# Substitutions in a three-helix minibinder against a Bacillales 8-oxoguanine triphosphatase

A loop tryptophan, flanked by lysines and a serine, gives this target site its character: a broad aromatic surface among polar and charged neighbors. The target was 7,8-dihydro-8-oxoguanine triphosphatase from Bacillales, an enzyme that clears oxidized nucleotides before they can enter DNA. The binder was a 63-residue minibinder. All structures were modelled, and the rankings below reflect computed interface predictions, not measured affinities.

Target sequence: MSKVTLTNMCMIYDKEANKVLVQERVKSWKGISFPGGHVEDGESLIDSAIREVREETGLTISSLESCGIIYWYNDETGEKFFVFNYRTDIFSGELLDKTEEGRVFWIDKDDLKKLPLSEGMRERLPMFFEKAYSEGFGIWNKDNVGQLIWL

Starting binder sequence: MLTEDEQLELFEEFLEYAKENYKGSDYDDVKEAFREYAEENDIDVDSLEAAIFLRRIARELRQ

The two are predicted to dock like this:
């Protein structure tokens, strides 16, 4: 049976300040992205996203809106990798002042494209800002990572 | 069994090794070196993370 990996990513938007919450990753996935992580066994997809945001940022979020999915398929092994994308402007709590994953901070939404975004993140922004697509589909194998097809 | 953090650390270690030893090398040589490294360290070479990392190595070594 082929491996299935479920992950999430959530844009938290402060509409009063026109800012989004980002995380600066400092190792192999270096760059700016939104908070997110792996879905654990027995969790709903929404509960997982809420838990990841709490763990990575300290914030409690609710009223998550789906922003579509990224679906990666390995054409040699049949492995599947999913990213469930969400957004919300309903949050409370205080940001953590440190994390091993990297620091988190608010950035003006209109300045986000100017930052050193993590690989693939720039192309995904329309999913979060405009809900532009239901799916990004890509194929990979050990020799190649294809481009996402937007659907 | 590797945690996600342990795998990311191994990726960064390989990148630094490759910058010292494979700059200017043929991409196929770098790929083979990474696969040997992954086997020695229980990295799943078939994973999306490994494939994306290998593409990053190729890009960084050409700079």

The tryptophan is target Trp29. In the starting model, binder helix 1 approached it with Leu8, while Glu9 and Glu12 engaged target Lys27 and Ser28. On helix 2, Lys31 and Arg35 paired with target Asp143. The loop before helix 3 ran along target Asn74, Thr77 and Trp140. Helix 3 set Leu48 against target Trp72, Phe81 and Trp140, Ile52 against Trp29 and Val145, and Arg55 and Arg59 opposite Glu119. Each variant was built on the current lead, which changed only when a variant ranked better.

## 1. p.Leu8Ile + p.Glu49Ala + p.Arg55Glu

This triple variant, on helices 1 and 3, ranked about level with the starting design, which remained the lead. Ile8 moved from target Trp29 to Ser28, and Ala49 gave up Glu49's contact with Trp29. Glu55 lost Arg55's salt bridge to target Glu119 but still reached the backbone of Val145. The contacts do not show why these losses cost so little.

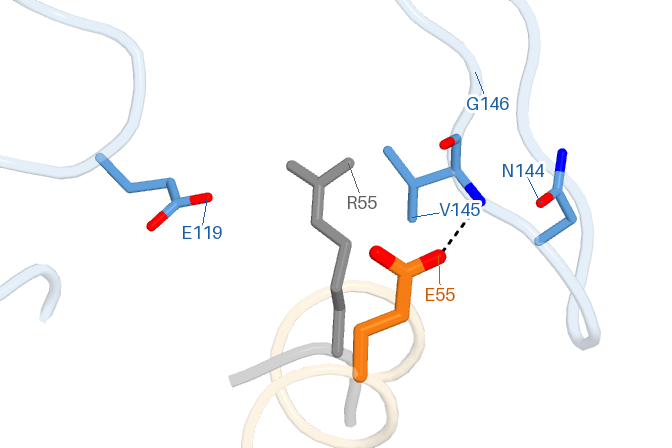
Close-up of p.Arg55Glu, with the old side chain in gray, the new one in orange and target residues Glu119, Asn144, Val145 and Gly146 in blue. Only one of the repeated predictions is pictured each time, with dashes for its possible hydrogen bonds; the description keeps to bonds found in a majority of the models.

## 2. p.Ser47Gln + p.Leu48Val + p.Arg56Pro

The second variant ranked far worse, and the starting design stayed in the lead. Before the change, the backbone of Ser47 bonded to target Trp140, Leu48 filled the space by Trp72, Phe81 and Trp140, and Arg56 bonded to the backbone of Ser28. The model could not place the variant reliably, so its new contacts are unknown. Proline within a helix is a likely source of disruption, though the three substitutions were not separated.

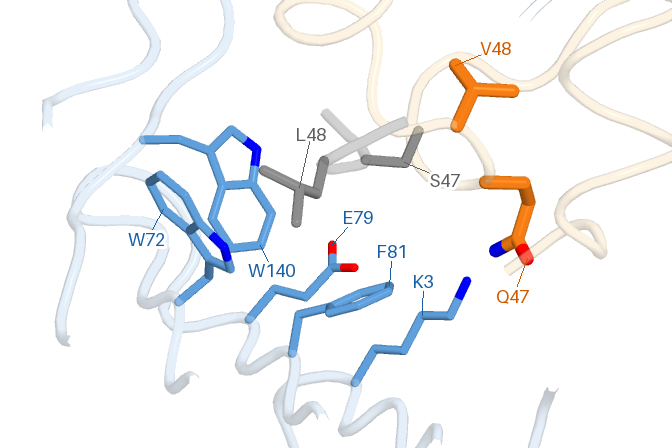
Close-up of p.Leu48Val and p.Ser47Gln, with the variant laid onto the earlier design's pose, near target Lys3, Trp72, Glu79, Phe81 and Trp140.

## 3. p.Glu12Asp

This single substitution on helix 1 ranked better than the starting design and became the current lead. Glu12 had already touched target Lys27 and bonded to Ser28. Asp12 kept those contacts and added a bond from its own backbone to Ser28. Nearby, Phe11 came to rest on target Trp29, while Leu8 lost its contacts there. The shorter acid probably let the helix settle closer to Ser28 while keeping a negative charge beside Lys27.

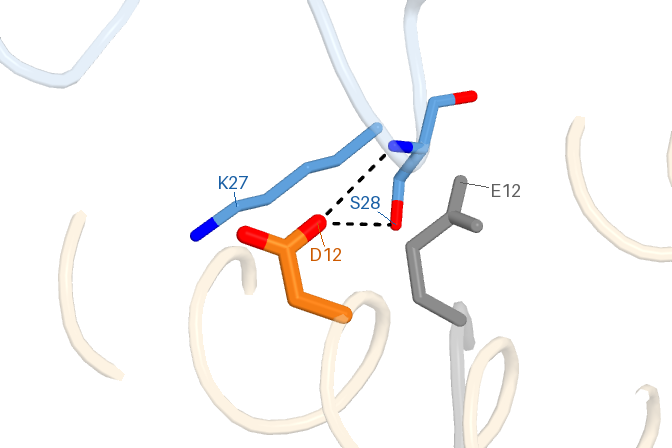
Close-up of p.Glu12Asp with target Lys27 and Ser28.

## 4. p.Arg56Ile

Tested alone on helix 3, this substitution left the ranking essentially unchanged, and the Asp12 design was retained. Arg56 had bonded to the backbone of target Ser28; Ile56 instead lay against Trp29 and Glu119. Phe11 lost its contact with Trp29, while Asp12 gained a salt bridge to target Arg25. A nonpolar contact with the tryptophan plausibly offset the lost polar one.

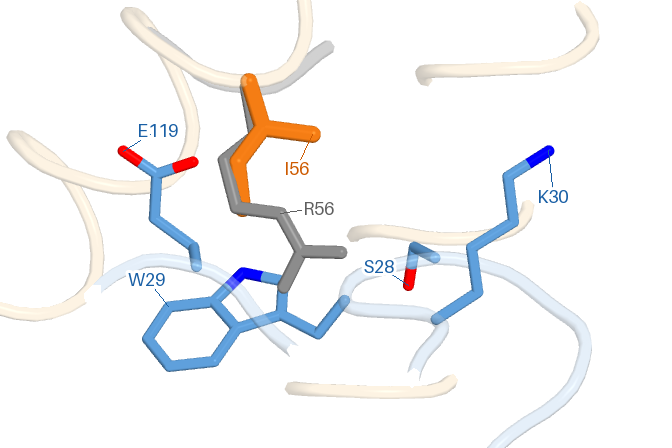
Close-up of p.Arg56Ile with target Ser28, Trp29, Lys30 and Glu119.

## 5. p.Asp46Leu

Replacing this loop residue made the design rank worse, so the Asp12 design continued as the lead. The backbone of Asp46 had bonded to target Asn74 and Trp140, and its side chain touched Thr77 despite the like charge of nearby Glu76. Leu46 relieved that charge clash but kept only the bond to Trp140. A nonpolar side chain was probably a poor match for the polar surroundings of Asn74 and Thr77.

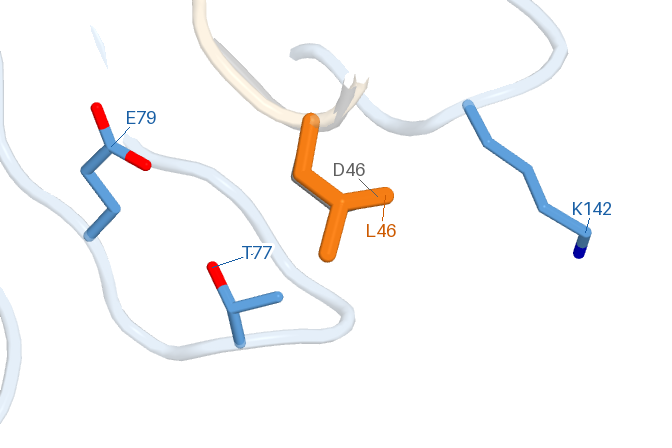
Close-up of p.Asp46Leu with target Thr77, Glu79 and Lys142.

## 6. p.Glu4Arg + p.Asp46Asn + p.Ser47Ala

This combination ranked far worse and was not carried forward. In the lead, Glu4 bonded to target His38, Asp46 held Asn74, Trp140 and Thr77, and Ser47 made only marginal contact with Glu79 and Trp140. No reliable placement was obtained for the variant, so the contacts cannot say which of the three substitutions was at fault.

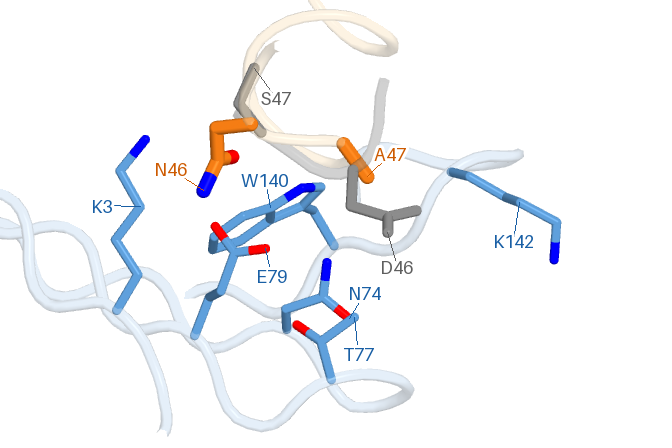
Close-up of p.Asp46Asn and p.Ser47Ala, with the variant laid onto the earlier design's pose, near target Lys3, Asn74, Thr77, Glu79, Trp140 and Lys142.

## 7. p.Asp28Glu + p.Leu48Phe + p.Arg55Lys

Here the ranking barely moved, and the Asp12 design held its place. Residue 28 had no lasting target contact in either form. Phe48 occupied the same aromatic setting as Leu48, touching target Trp72, Phe81 and Trp140. Lys55 stayed against Val145 but lost Arg55's salt bridge to Glu119 and its bond to the Val145 backbone. The pocket evidently had room for an aromatic ring, although any benefit could have been masked by the losses at 55.

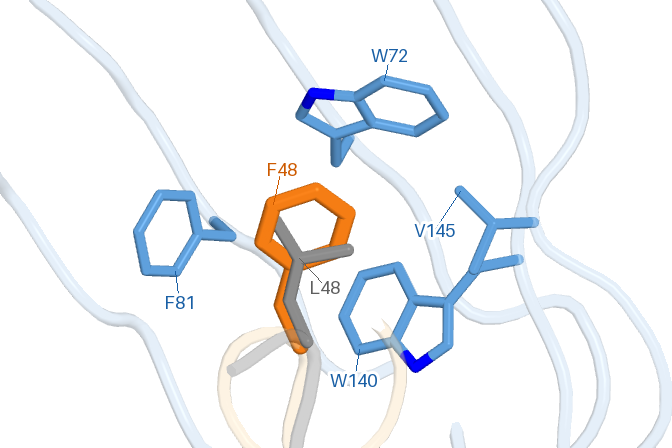
Close-up of p.Leu48Phe with target Trp72, Phe81, Trp140 and Val145.

## 8. p.Glu49Ile + p.Arg55Met

This pair on helix 3 ranked far worse, leaving the lead untouched. Glu49 had bonded to target His38 and rested on Trp29 and Phe81, while Arg55 had paired with Glu119 and bonded to the Val145 backbone. The variant's pose was unreliable. Both replacements were nonpolar, so the loss of charged and hydrogen-bonding groups is a reasonable suspect, without showing which position mattered more.

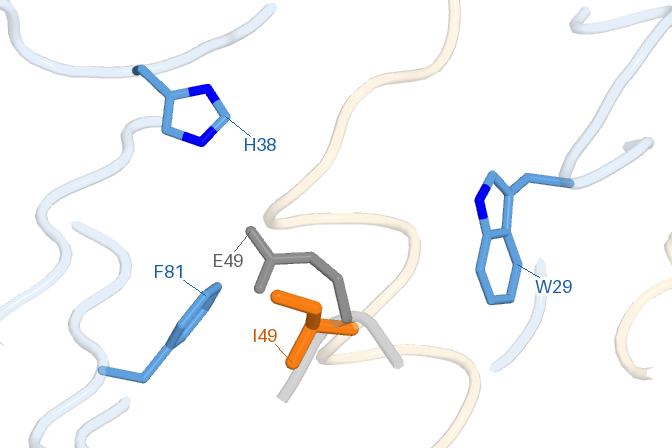
Close-up of p.Glu49Ile with target Trp29, His38 and Phe81.

## 9. p.Leu8Phe + p.Asp12Gln + p.Ala51Gly

The triple variant ranked far worse than the Asp12 design, which stayed in the lead. Phe8 settled on target Ser28, but Gln12 lost every steady contact that Asp12 had made with Lys27 and Ser28. Gly51 kept only a faint touch on Val145. Contacts from Phe11 to Trp29, Glu49 to Phe81 and Phe53 to Ser28 also disappeared. Losing the negative charge beside Lys27 probably contributed, but the other two changes cannot be excluded.

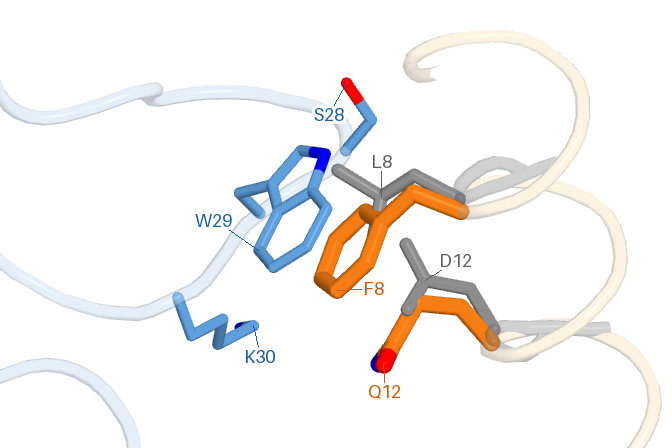
Close-up of p.Leu8Phe and p.Asp12Gln, with the old binder laid onto the new pose, near target Ser28, Trp29 and Lys30.

## 10. p.Arg35Tyr + p.Leu48Phe

This pair ranked better and replaced the Asp12 design as the current lead. Arg35 had rested on target Lys142; Tyr35 bonded to that residue's backbone. Phe48 again met Trp72, Phe81 and Trp140. On helix 3, the salt bridge to Glu119 passed from Arg55 to Arg56, which gave up its bond to the Ser28 backbone. Since p.Leu48Phe had accompanied a neutral result earlier, Tyr35 may have supplied much of the gain, but this was not isolated.

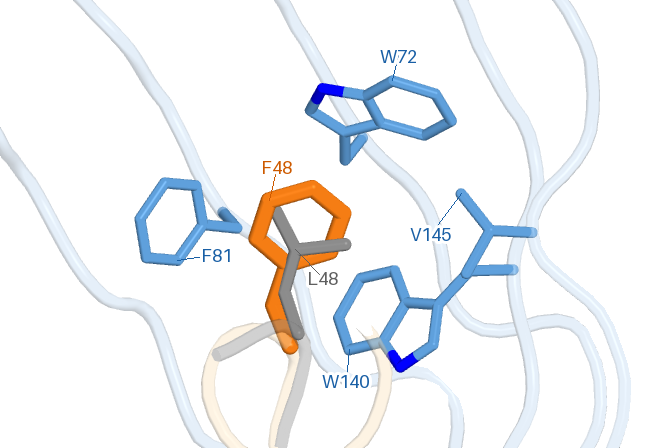
Close-up of p.Leu48Phe with target Trp72, Phe81, Trp140 and Val145.

## 11. p.Leu8Asn + p.Lys31Arg

These two substitutions produced no real change in rank, and the Tyr35/Phe48 design was kept. Asn8 exchanged Leu8's nonpolar contact with target Trp29 for a hydrogen bond to it. Arg31 only grazed Asp143, where Lys31 had formed a salt bridge. The new bond may have balanced the weakened charge pairing.

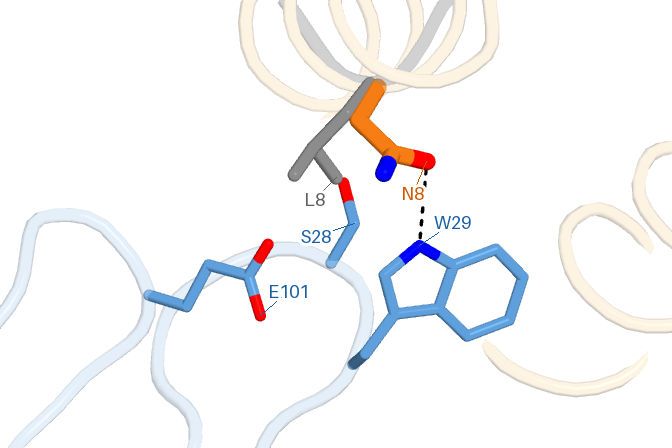
Close-up of p.Leu8Asn with target Ser28, Trp29 and Glu101.

## 12. p.Ile52Met + p.Arg55Lys + p.Arg59Lys

All three substitutions lay on helix 3; together they ranked better and became the current lead. Met52 stayed on target Trp29 but gave up Val145, Lys55 remained against Val145, and Lys59 preserved the salt bridge to Glu119. On helix 2, Tyr27 gained a bond to the backbone of Asp143, and Tyr35 added contacts with Lys142 and Asp143. The improvement may owe more to this closer fit of helix 2 than to the substituted side chains, whose own contacts did not grow.

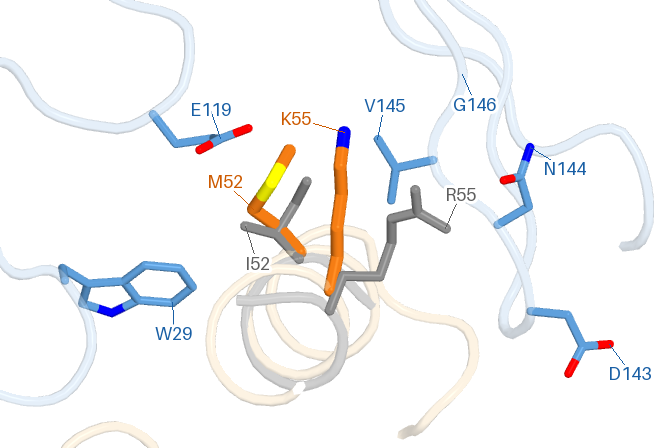
Close-up of p.Arg55Lys and p.Ile52Met with target Trp29, Glu119, Asp143, Asn144, Val145 and Gly146.

## 13. p.Glu4Gln + p.Phe48Leu + p.Glu49Asp

This variant ranked far worse, and the Met52/Lys55/Lys59 design continued. In that lead, Glu4 and Glu49 both bonded to target His38, Glu49 also touched Phe81, and Phe48 lay among Trp72, Phe81 and Trp140. The variant could not be placed dependably. Leucine had served at 48 in earlier leads, so the changes around His38 may have contributed, but no single cause can be assigned.

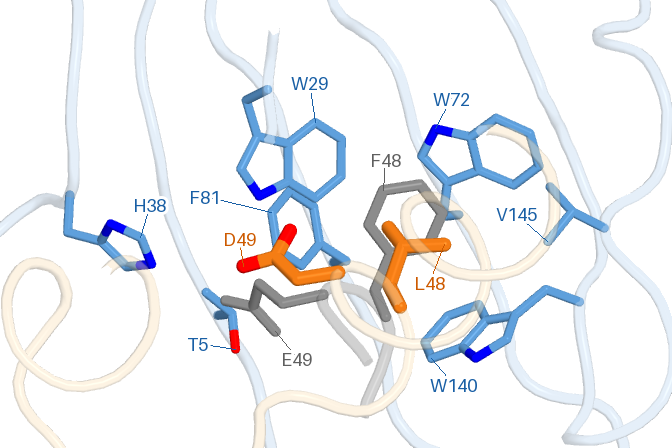
Close-up of p.Phe48Leu and p.Glu49Asp with target Thr5, Trp29, His38, Trp72, Phe81, Trp140 and Val145.

## 14. p.Glu4Arg + p.Glu36Lys

Two charge reversals, on helices 1 and 2, left the ranking about where it was, with no change of lead. Arg4 still rested on target His38 but lost Glu4's hydrogen bond. Residue 36 had no steady partner on the target before or after. Contact with the histidine probably compensated in part for the missing bond.

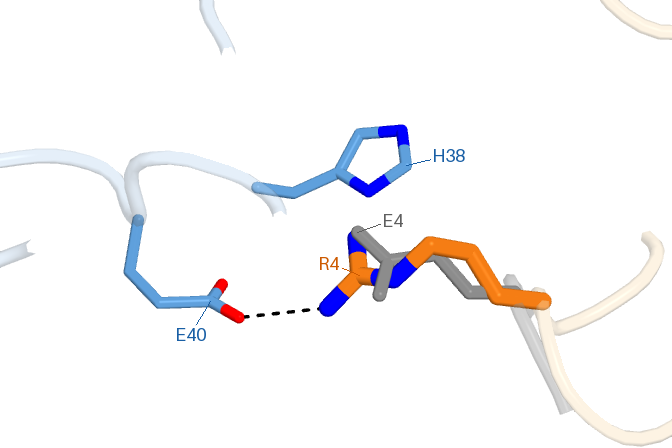
Close-up of p.Glu4Arg with target His38 and Glu40.

## 15. p.Asp28Glu + p.Asp46Asn

The ranking was again nearly unchanged, and the same lead was retained. Residue 28 remained without a settled contact. Asn46 kept the backbone bonds to target Asn74 and Trp140 and the contact with Thr77, while removing the like charge near Glu76. Val45 gained contact with Lys142, but Glu49 lost Phe81. That exchange may explain the level result.

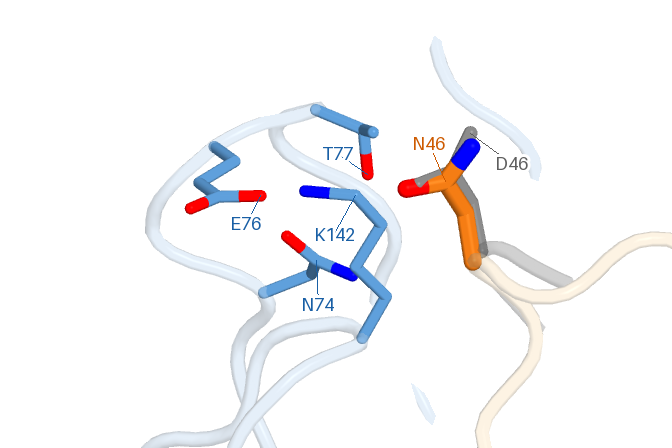
Close-up of p.Asp46Asn with target Asn74, Glu76, Thr77 and Lys142.

## 16. p.Asp46Asn + p.Arg56Ile

This pairing ranked better and became the current lead. Asn46 preserved all of Asp46's favorable contacts without its charge near target Glu76. Ile56 traded bonds to the backbones of Lys27 and Ser28 for contact with Trp29 and Glu119. Val45 also met Lys142, and Lys55 gained a bond to the Val145 backbone. Relief of charge repulsion is a plausible contributor, but the share owed to each substitution is unknown.

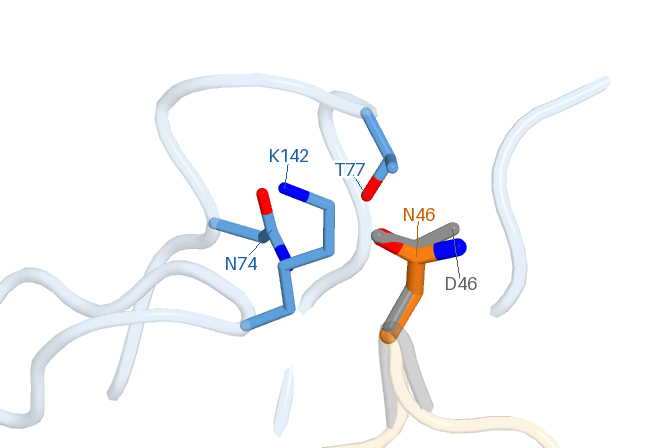
Close-up of p.Asp46Asn with target Asn74, Thr77 and Lys142.

## 17. p.Leu8Phe + p.Asp44Asn + p.Lys55Glu

The result was a far worse rank, so the Asn46/Ile56 design remained the lead. Phe8 rested on target Trp29, and Asn44 removed a like charge near Glu79. Glu55, however, lost both Lys55's salt bridge to Glu119 and its bond to the Val145 backbone, keeping only contact with Val145. Placing a negative charge near Glu119 was probably unfavorable, although the same residue at 55 had accompanied a neutral result in the first variant.

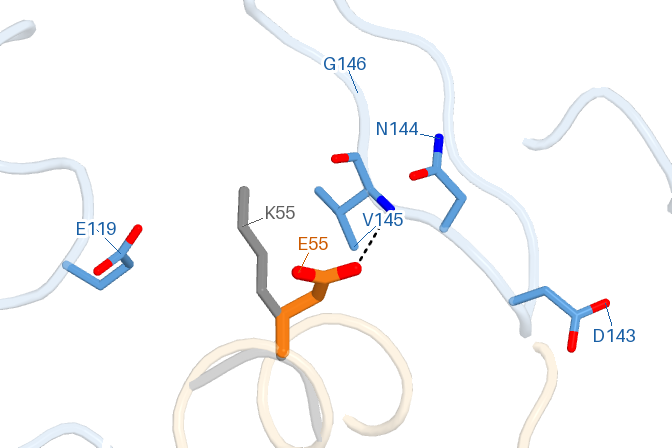
Close-up of p.Lys55Glu with target Glu119, Asp143, Asn144, Val145 and Gly146.

## 18. p.Tyr27Trp + p.Lys55Arg

This variant also ranked far worse, and the lead did not change. Trp27 lost Tyr27's bond to the backbone of target Asp143. Arg55 kept the salt bridge to Glu119 and the bond to the Val145 backbone, but no longer rested on Val145. Contacts from Tyr35 and Val45 to Lys142, and from Glu49 to Phe81, were lost as well. The loss of Tyr27's polar contact is a likely factor, though the contacts do not fully account for so large a drop.

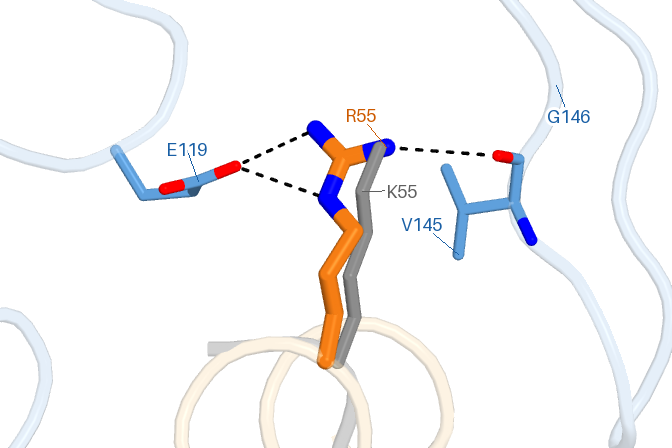
Close-up of p.Lys55Arg with target Glu119, Val145 and Gly146.

## The best design and what the target favored

The variant carrying p.Asp46Asn + p.Arg56Ile was the best overall and was predicted to rank far better than the starting design.

Final binder sequence: MLTEDEQLELFDEFLEYAKENYKGSDYDDVKEAFYEYAEENDIDVNSFEAAMFLKIIAKELRQ

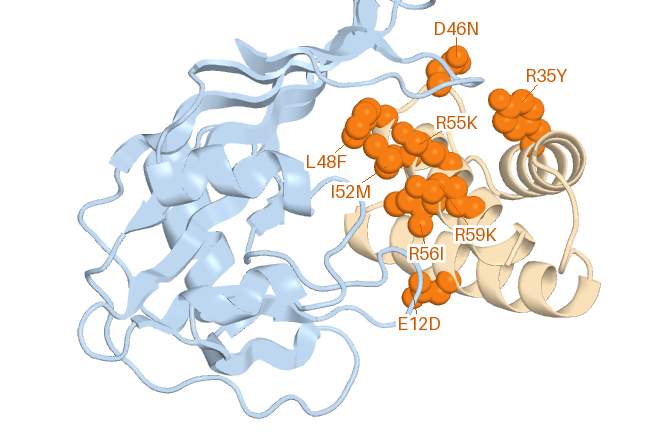
The whole final complex, with the target in pale blue, the binder in pale orange and side chains that differ from the start shown as orange spheres.

The predictions favored a binder that surrounds target Trp29 with nonpolar side chains and meets the charged residues nearby with opposite charges. In the final model, Phe11, Met52, Phe53 and Ile56 touched Trp29. Position 48 favored a large nonpolar residue for the pocket of Trp72, Phe81 and Trp140; phenylalanine was carried forward, and the one variant with smaller valine ranked far worse, alongside other changes.

Position 12 carried the clearest lesson: aspartate, tested alone, ranked better than glutamate beside Lys27 and Ser28. At position 46, leucine alone ranked worse, whereas asparagine kept the polar contacts and appeared in the best design, though its results varied with its companions. On helix 2, Tyr27, Lys31 and Tyr35 together supplied polar and charged contacts to Lys142 and Asp143.

Positions 55 and 59 favored a positive charge facing Glu119. Methionine at 55 accompanied a far worse rank, and glutamate there gave mixed results. Glu4 and Glu49 both bonded to His38, but replacements at either site ranged from neutral to far worse in combination, so their individual importance remains open. The predictions advise caution with proline in helix 3, nonpolar residues at position 46 and loss of the acid at position 12; only the leucine at 46 was tested alone.